A tryptophan stands near the start of the target chain, on a helix beside a run of strands rich in charged side chains. The target is a DUF1499 domain-containing protein from Tautonia, possibly just one domain of it, and the binder is an 84-residue minibinder. Every structure and outcome here comes from computation, not measurement.

Target sequence: MSWFDGLRRNRAELRVDATDPDLRPFAVSLAPIHAVTWARGVIAGWPRWTVVAAYEDRGMIHATHTTRLWRFTDDVHLAFEPDSRGSLVSARSQSRVGKGDLGQNARNLKELSRRLHRADSDRQARMASGAAARG

Starting binder: MTLYLSFSSRNFSLFGRLYYENGRKRAEFAVVGRDGKPREISAAEAVRLVREAAGPRPGPFFLSDEKDRFFSARLTADELAALQ

Folding the sequences together gives this model.
């Protein structure tokens, strides 16, 4: 029990028991292989985020987040698991240097969660609008 | 060398620690639900929970070592079970 308490230094993970709903695993409406391809493109467009690698066949993305102070880089890993609505997204953010992150890794995951969920919602709305019977 | 792993589903988060003790592989697992109360579980129960949540091909796991090097790996249910 106590051995996993130390896992939270310099890192954050989306957890089912998070009090903040934005820090829990979340669904996106694409199956994992498509979700990876889509999410890679979305993340690549965000300031201060870089996609290092995307593994469609494994359902994984490795990205980085860098603060404006260029020496603070966090590694962010996403995992996409099959889910009845498409994919369940889990993620971990970890600092490369230092012992304390001042909450930065949790902020990275909250940004990731909110922005990916919004992008998925926007994509669905565009598809529904483009496919509408009036058009 | 000690490896830490994690996996999350909609209903639980699973944590594991894999290490050697006296030349033998050891594995410890804990699971937490929405109530936030961790419960230690066997490797067999960890495999069962992951299969239940993710089906016969369990999804990716986040891995790290004791030096905070991070990587992600997809483990099959059989590979997870082999940690017993």
């Amino acid at each position: 029990m106590s051995w996993f308490d130390g896992l939270r230094r310099n890192r954050a993970e989306l957890r089912v028991d998070a009090t903040d709903p934005d820090l829990r695993p979340f669904a996106v409406s694409l199956a994992p292989i498509h979700a990876v391809t889509w999410a890679r493109g979305v993340i690549a467009g965000w300031p201060r985020w870089t996609v290092v690698a995307a593994y469609e066949d494994r359902g994984m993305i490795h990205a980085t987040h860098t603060t404006r102070l260029w020496r603070f880089t966090d590694d962010v890993h996403l995992a996409f698991e099959p889910d009845s609505r498409g994919s369940l997204v889990s993620a971990r953010s970890q600092s490369r240097v230092g012992k304390g992150d001042l909450g930065q890794n949790a902020r990275n995951l909250k940004e990731l969660s909110r922005r990916l969920h919004r992008a998925d919602s926007d994509r669905q709305a565009r598809m529904a609008s483009g496919a509408a019977a009036r058009g | 060398m000690t490896l830490y792993l994690s996996f999350s589903s909609r209903n639980f988060s699973l944590f594991g620690r894999l290490y050697y003790e006296n030349g033998r592989k050891r594995a410890e697992f804990a699971v937490v639900g929405r109530d936030g109360k961790p419960r230690e579980i066997s490797a067999a129960e960890a495999v069962r929970l992951v299969r239940e949540a993710a089906g016969p091909r369990p999804g990716p796991f986040f891995l790290s070592d004791e030096k905070d090097r991070f990587f992600s790996a997809r483990l099959t249910a059989d590979e997870l079970a082999a940690l017993q």

Each candidate makes one replacement in the working design, the best binder so far.

## Gly16Trp

Binder Gly16, on the second strand, only grazes that tryptophan, target Trp3. Would Gly16Trp impair recognition? Yes, predicted recognition suffers, and glycine stays. The candidate cannot be placed reliably on the target, so crowding by the large ring is only a guess.

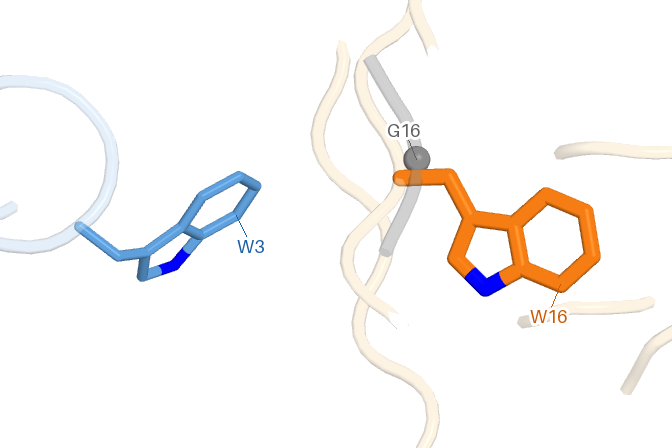
Gly16Trp beside target Trp3, with the old side chain gray, the new one orange and the target blue. The close-ups each come from a single predicted structure, whose polar contacts are dashed; the description keeps to bonds found in a majority of the models.

## Arg74Glu

Binder Arg74, on the fifth strand, hydrogen-bonds to the backbone of target Arg58. Is Arg74Glu a gain, a loss or a wash? A large predicted loss, so arginine remains. No dependable bound arrangement emerges, but glutamate cannot donate a hydrogen bond as arginine does, and nearby target Glu81 may repel it.

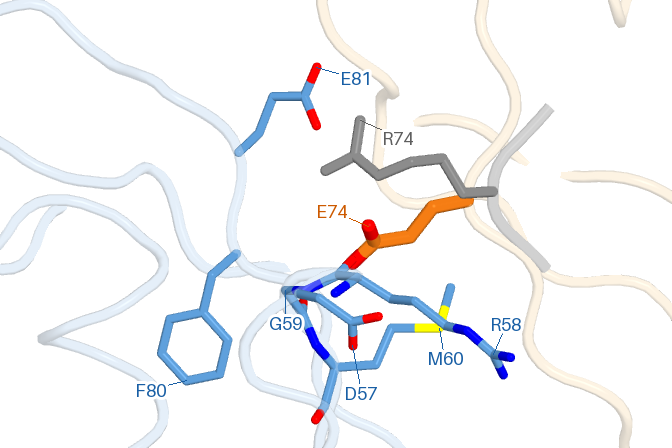
Arg74Glu laid onto the earlier design's pose, near target Arg58, Phe80 and Glu81.

## Ser9Tyr

Binder Ser9 sits in a loop, just brushing target Val16, Pro25 and Leu88. Could Ser9Tyr tighten the hold? No, the modelled hold is similar, and serine stays. Tyrosine rests against target Glu81 and Leu88 and hydrogen-bonds to the Pro82 backbone. These added contacts bring no evident benefit.

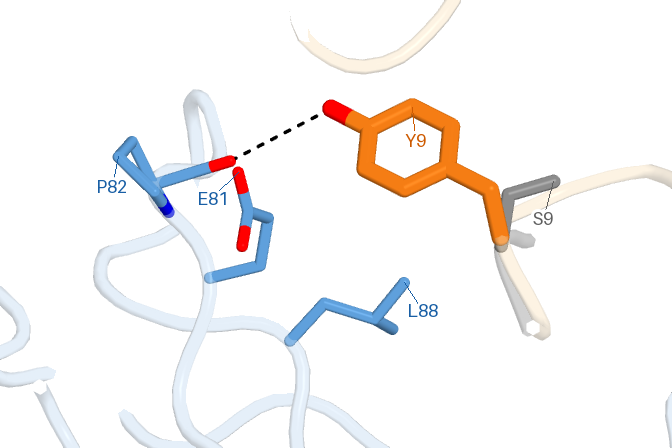
Ser9Tyr with target Glu81, Pro82 and Leu88.

## Ser8Asn

Binder Ser8, on the first strand, hydrogen-bonds to the backbone of target Leu14. Is Ser8Asn bad news? No, predicted binding rises sharply, and this becomes the working design.

Asparagine hydrogen-bonds to target Glu13 while lying against Leu14. Elsewhere, binder Arg10 meets target Leu88, and binder Val32 eases off target Asp17. The longer, neutral amide probably has the reach to donate a hydrogen bond to the target's carboxylate.

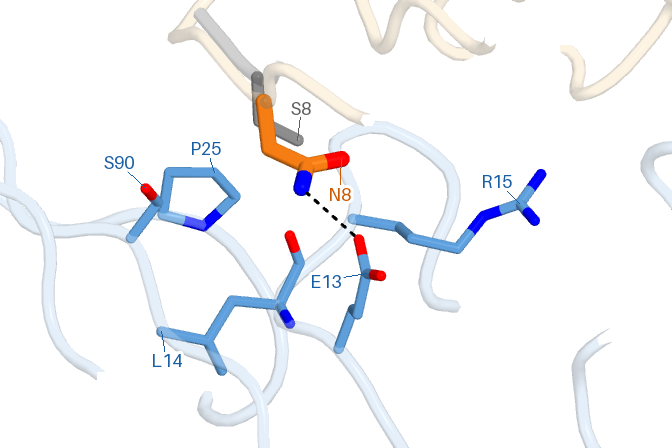
Ser8Asn with target Glu13, Leu14 and Arg15.

## Arg34Pro

Binder Arg34, in a loop, lies near another positive charge, target Arg24. Could Arg34Pro boost binding? No, computed binding stays level, and the replacement is dropped. Proline removes the like-charge pairing and touches target Val16. Perhaps the repulsion costs little between flexible side chains.

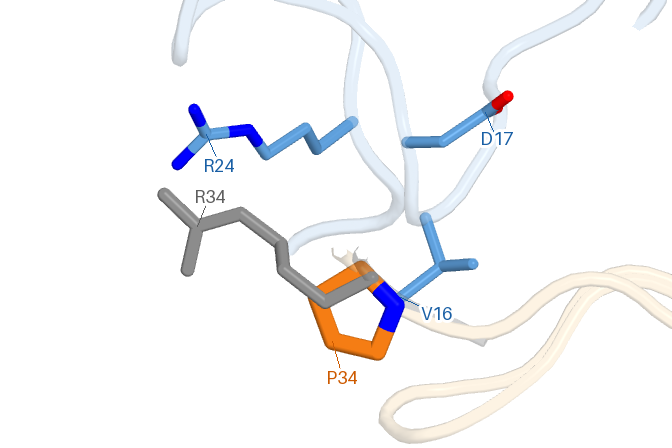
Arg34Pro with target Val16, Asp17 and Arg24.

## Phe62Leu

Binder Phe62, on the fourth strand, lies across target His77, Ala79, Ser90, Ala91 and Arg92. Does Phe62Leu bind better? No, it is predicted to bind far worse, so phenylalanine stays.

Leucine keeps all those partners except target Ser90, while binder Asn8 loses target Glu13 and Leu14 and finds other neighbors. The broad, flat ring probably covers this patch more fully and helps seat the rest of the binder.

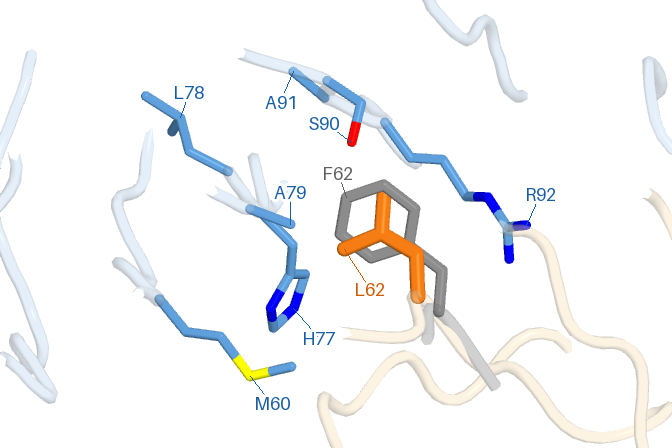
Phe62Leu with target His77, Ala79, Ser90, Ala91 and Arg92.

## Ala53Leu

Binder Ala53, in the helix, has no lasting contact with the target. Is it true that Ala53Leu would impair recognition? True, modelled recognition weakens, and alanine is kept. Leucine makes no lasting contact either, and a few contacts appear elsewhere, so the interface does not explain the loss.

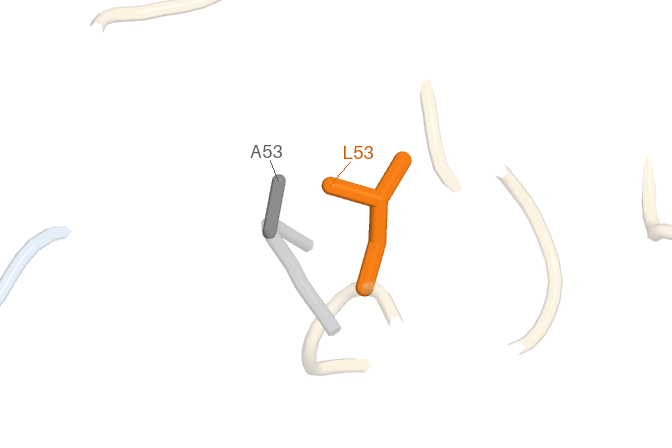
Ala53Leu, with no target residue close enough to draw.

## Arg10Leu

Binder Arg10, in a loop, forms a salt bridge with target Asp83 and leans on Leu88. Is Arg10Leu a gain, a loss or a wash? A predicted wash, leaving the working design unchanged. Leucine settles against target Pro25 and Leu88, and this nonpolar contact may offset the missing bridge.

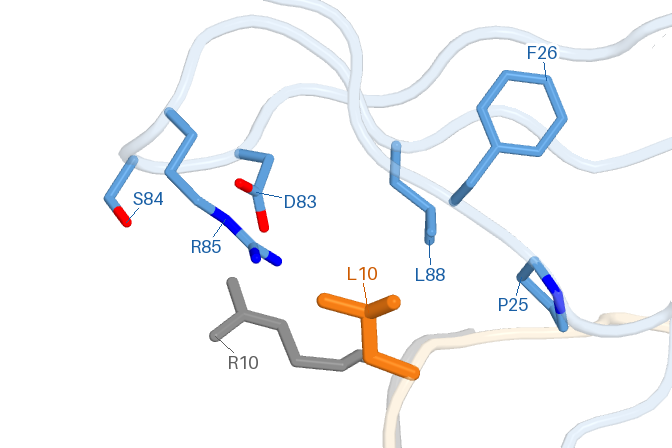
Arg10Leu with target Pro25, Asp83 and Leu88.

## Asp68Leu

Binder Asp68, on the fifth strand, forms a salt bridge with target Arg11, and its backbone hydrogen-bonds to target Gln94. Could Asp68Leu give a tighter hold? No, the computed hold is far looser, and aspartate stays. The complex is too uncertain to read contacts from, but leucine presumably leaves target Arg11 without its countercharge.

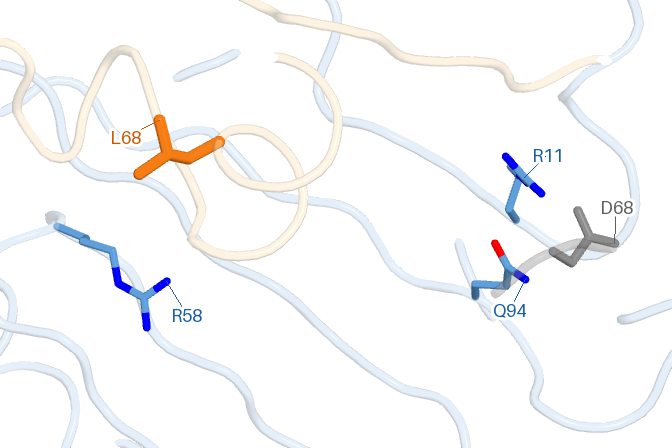
Asp68Leu laid onto the earlier design's pose, near target Arg11, Arg58 and Gln94.

## Val32Gln

Binder Val32, on the third strand, skims target Arg15, Val16 and Asp17. Is Val32Gln bad news? Yes, predicted binding suffers, so valine remains.

Glutamine hydrogen-bonds to target Arg8, Arg15 and Asp17. However, binder Ser13 loses its bond to the target Val16 backbone, and binder Asn8 and Arg10 lose packing. The new bonds may not repay those losses and the cost of shedding water.

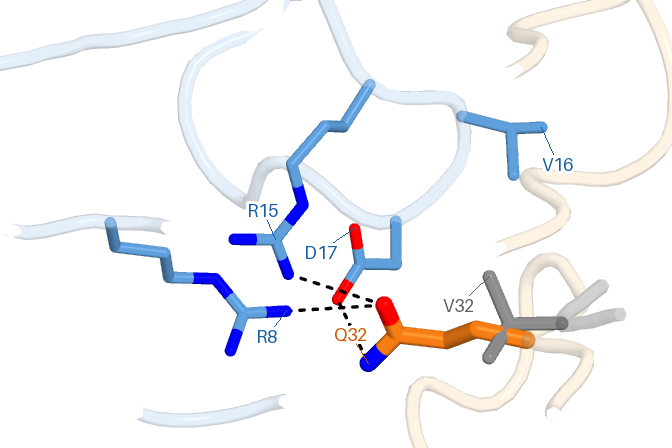
Val32Gln with target Arg8, Arg15, Val16 and Asp17.

## Arg17Ala

Binder Arg17, on the second strand, rests against target Trp3. Could Arg17Ala strengthen binding? No, binding is expected to stay level, and arginine is retained. Alanine still touches the tryptophan, suggesting that the long chain and its charge add little here.

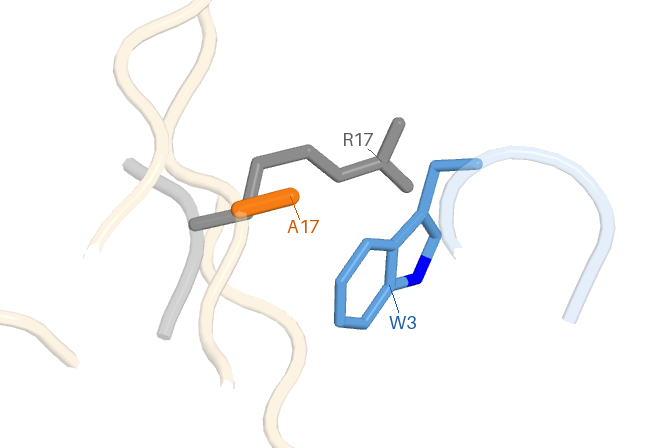
Arg17Ala with target Trp3.

## Ser9Trp

Binder Ser9 still makes only glancing contact with target Val16, Pro25 and Leu88. Does Ser9Trp bind better? No, predicted binding is about the same, and serine stays. Like tyrosine, tryptophan reaches target Glu81 and Leu88. This patch may be too exposed to reward a large ring.

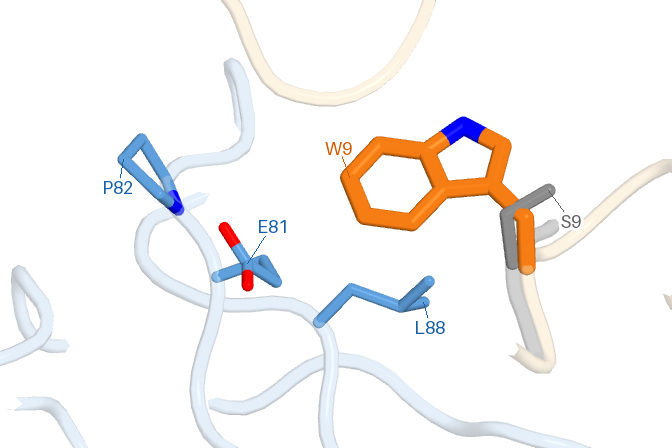
Ser9Trp with target Glu81, Pro82 and Leu88.

## Asn8Glu

Binder Asn8 hydrogen-bonds to target Glu13 and touches Leu14. Would Asn8Glu impair recognition? Yes, modelled recognition falls steeply, so asparagine is kept.

Glutamate lies against target Arg15 and Ser90 instead, and binder Ser13 loses its bond to the target Val16 backbone. Target Glu13 probably accounts for all three residues seen here: serine falls short of it, asparagine bonds to it, and glutamate is repelled.

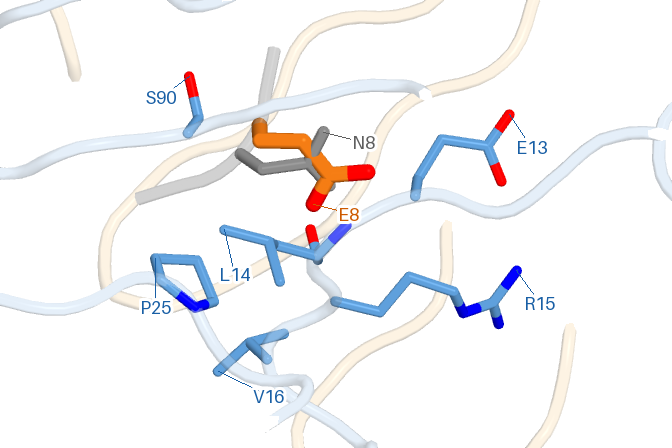
Asn8Glu with target Glu13, Leu14, Arg15 and Ser90.

## Phe70Ser

Binder Phe70, on the fifth strand, presses against target Arg11, His77, Arg92 and Gln94. Is Phe70Ser a gain, a loss or a wash? A large predicted gain, and it joins Ser8Asn in the working design.

Serine touches only target Gln94. Elsewhere, binder Phe15, Val32 and Arg57 pick up target Leu7, Asp17 and Pro82 respectively, and binder Arg34 moves clear of target Arg24, though binder Asn8 and Phe15 give up target Leu14 and Phe4. A small hydroxyl group may suit this polar patch better than a bulky nonpolar ring, letting the binder settle.

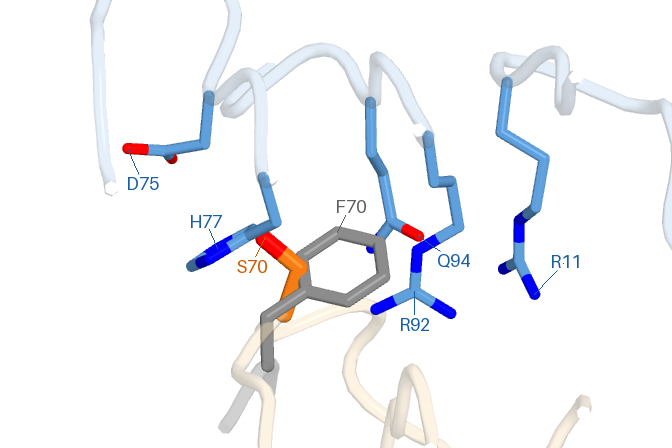
Phe70Ser with target Arg11, His77, Arg92 and Gln94.

## Val32Arg

Binder Val32 now rests on target Asp17. Could Val32Arg tighten the hold? No, the computed hold is similar, and valine stays. Arginine forms salt bridges with target Asp5 and Asp17 but approaches positive Arg15, while binder Phe62 loses target Leu78 and Ala79. As with glutamine, new polar contacts seem to carry costs elsewhere.

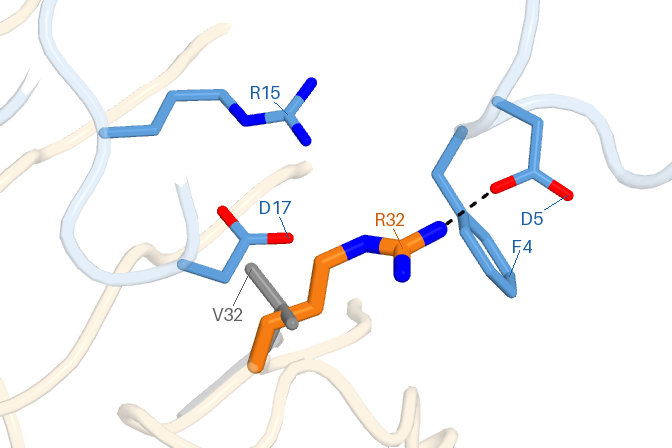
Val32Arg with target Asp5, Arg15 and Asp17.

## Arg34Pro alongside Ser70

In the current working design, binder Arg34 lies against target Val16. Is Arg34Pro bad news in this setting? No, the prediction is neutral, and arginine remains. Proline touches the same valine, so either side chain apparently supplies that contact.

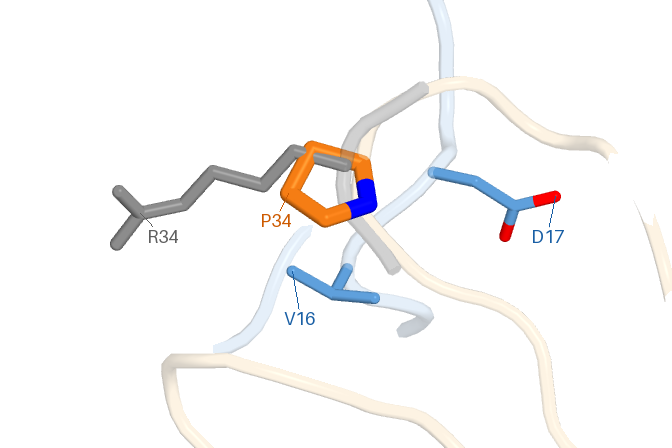
Arg34Pro with target Val16 and Asp17.

## What does this target want?

The best design overall is Ser8Asn/Phe70Ser, predicted to bind far better than the starting binder, with a confidently modelled interface.

Final sequence: MTLYLSFNSRNFSLFGRLYYENGRKRAEFAVVGRDGKPREISAAEAVRLVREAAGPRPGPFFLSDEKDRSFSARLTADELAALQ

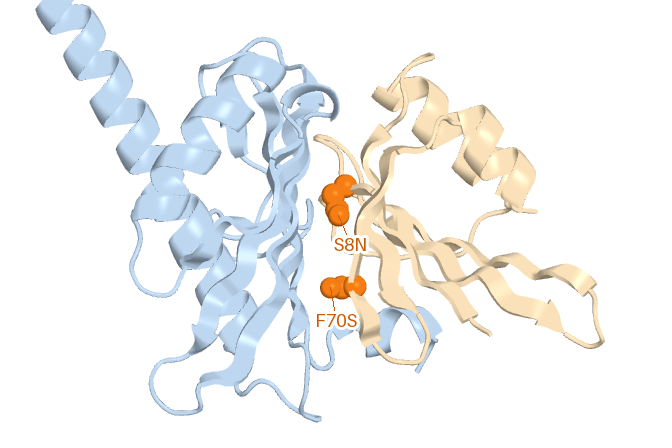
The whole final complex, with the target pale blue, the binder pale orange and the Ser8Asn/Phe70Ser side chains as orange spheres.

The predictions favor a neutral amide at binder position 8, facing target Glu13, and a small polar side chain at 70, beside target Gln94. They also favor an aromatic ring at binder position 62 across the target's strands, an acid at 68 for target Arg11, and arginine at 74 for target Glu81 and the nearby backbone. In the model, the backbones of binder Leu63 and Phe71 bond to target Arg92, and binder Tyr4 and Phe15 cover target Trp3 and Leu7, although no candidate tests those positions.

On the binder, the predictions argue against glutamate at 8 or 74, leucine at 53, 62 or 68, tryptophan at 16 and glutamine at 32. Positions 9, 10, 17 and 34 tolerate the replacements tried without benefiting. Added contacts alone do not raise predicted binding to this target, which seems to depend more on side chains whose size and charge suit their neighbors.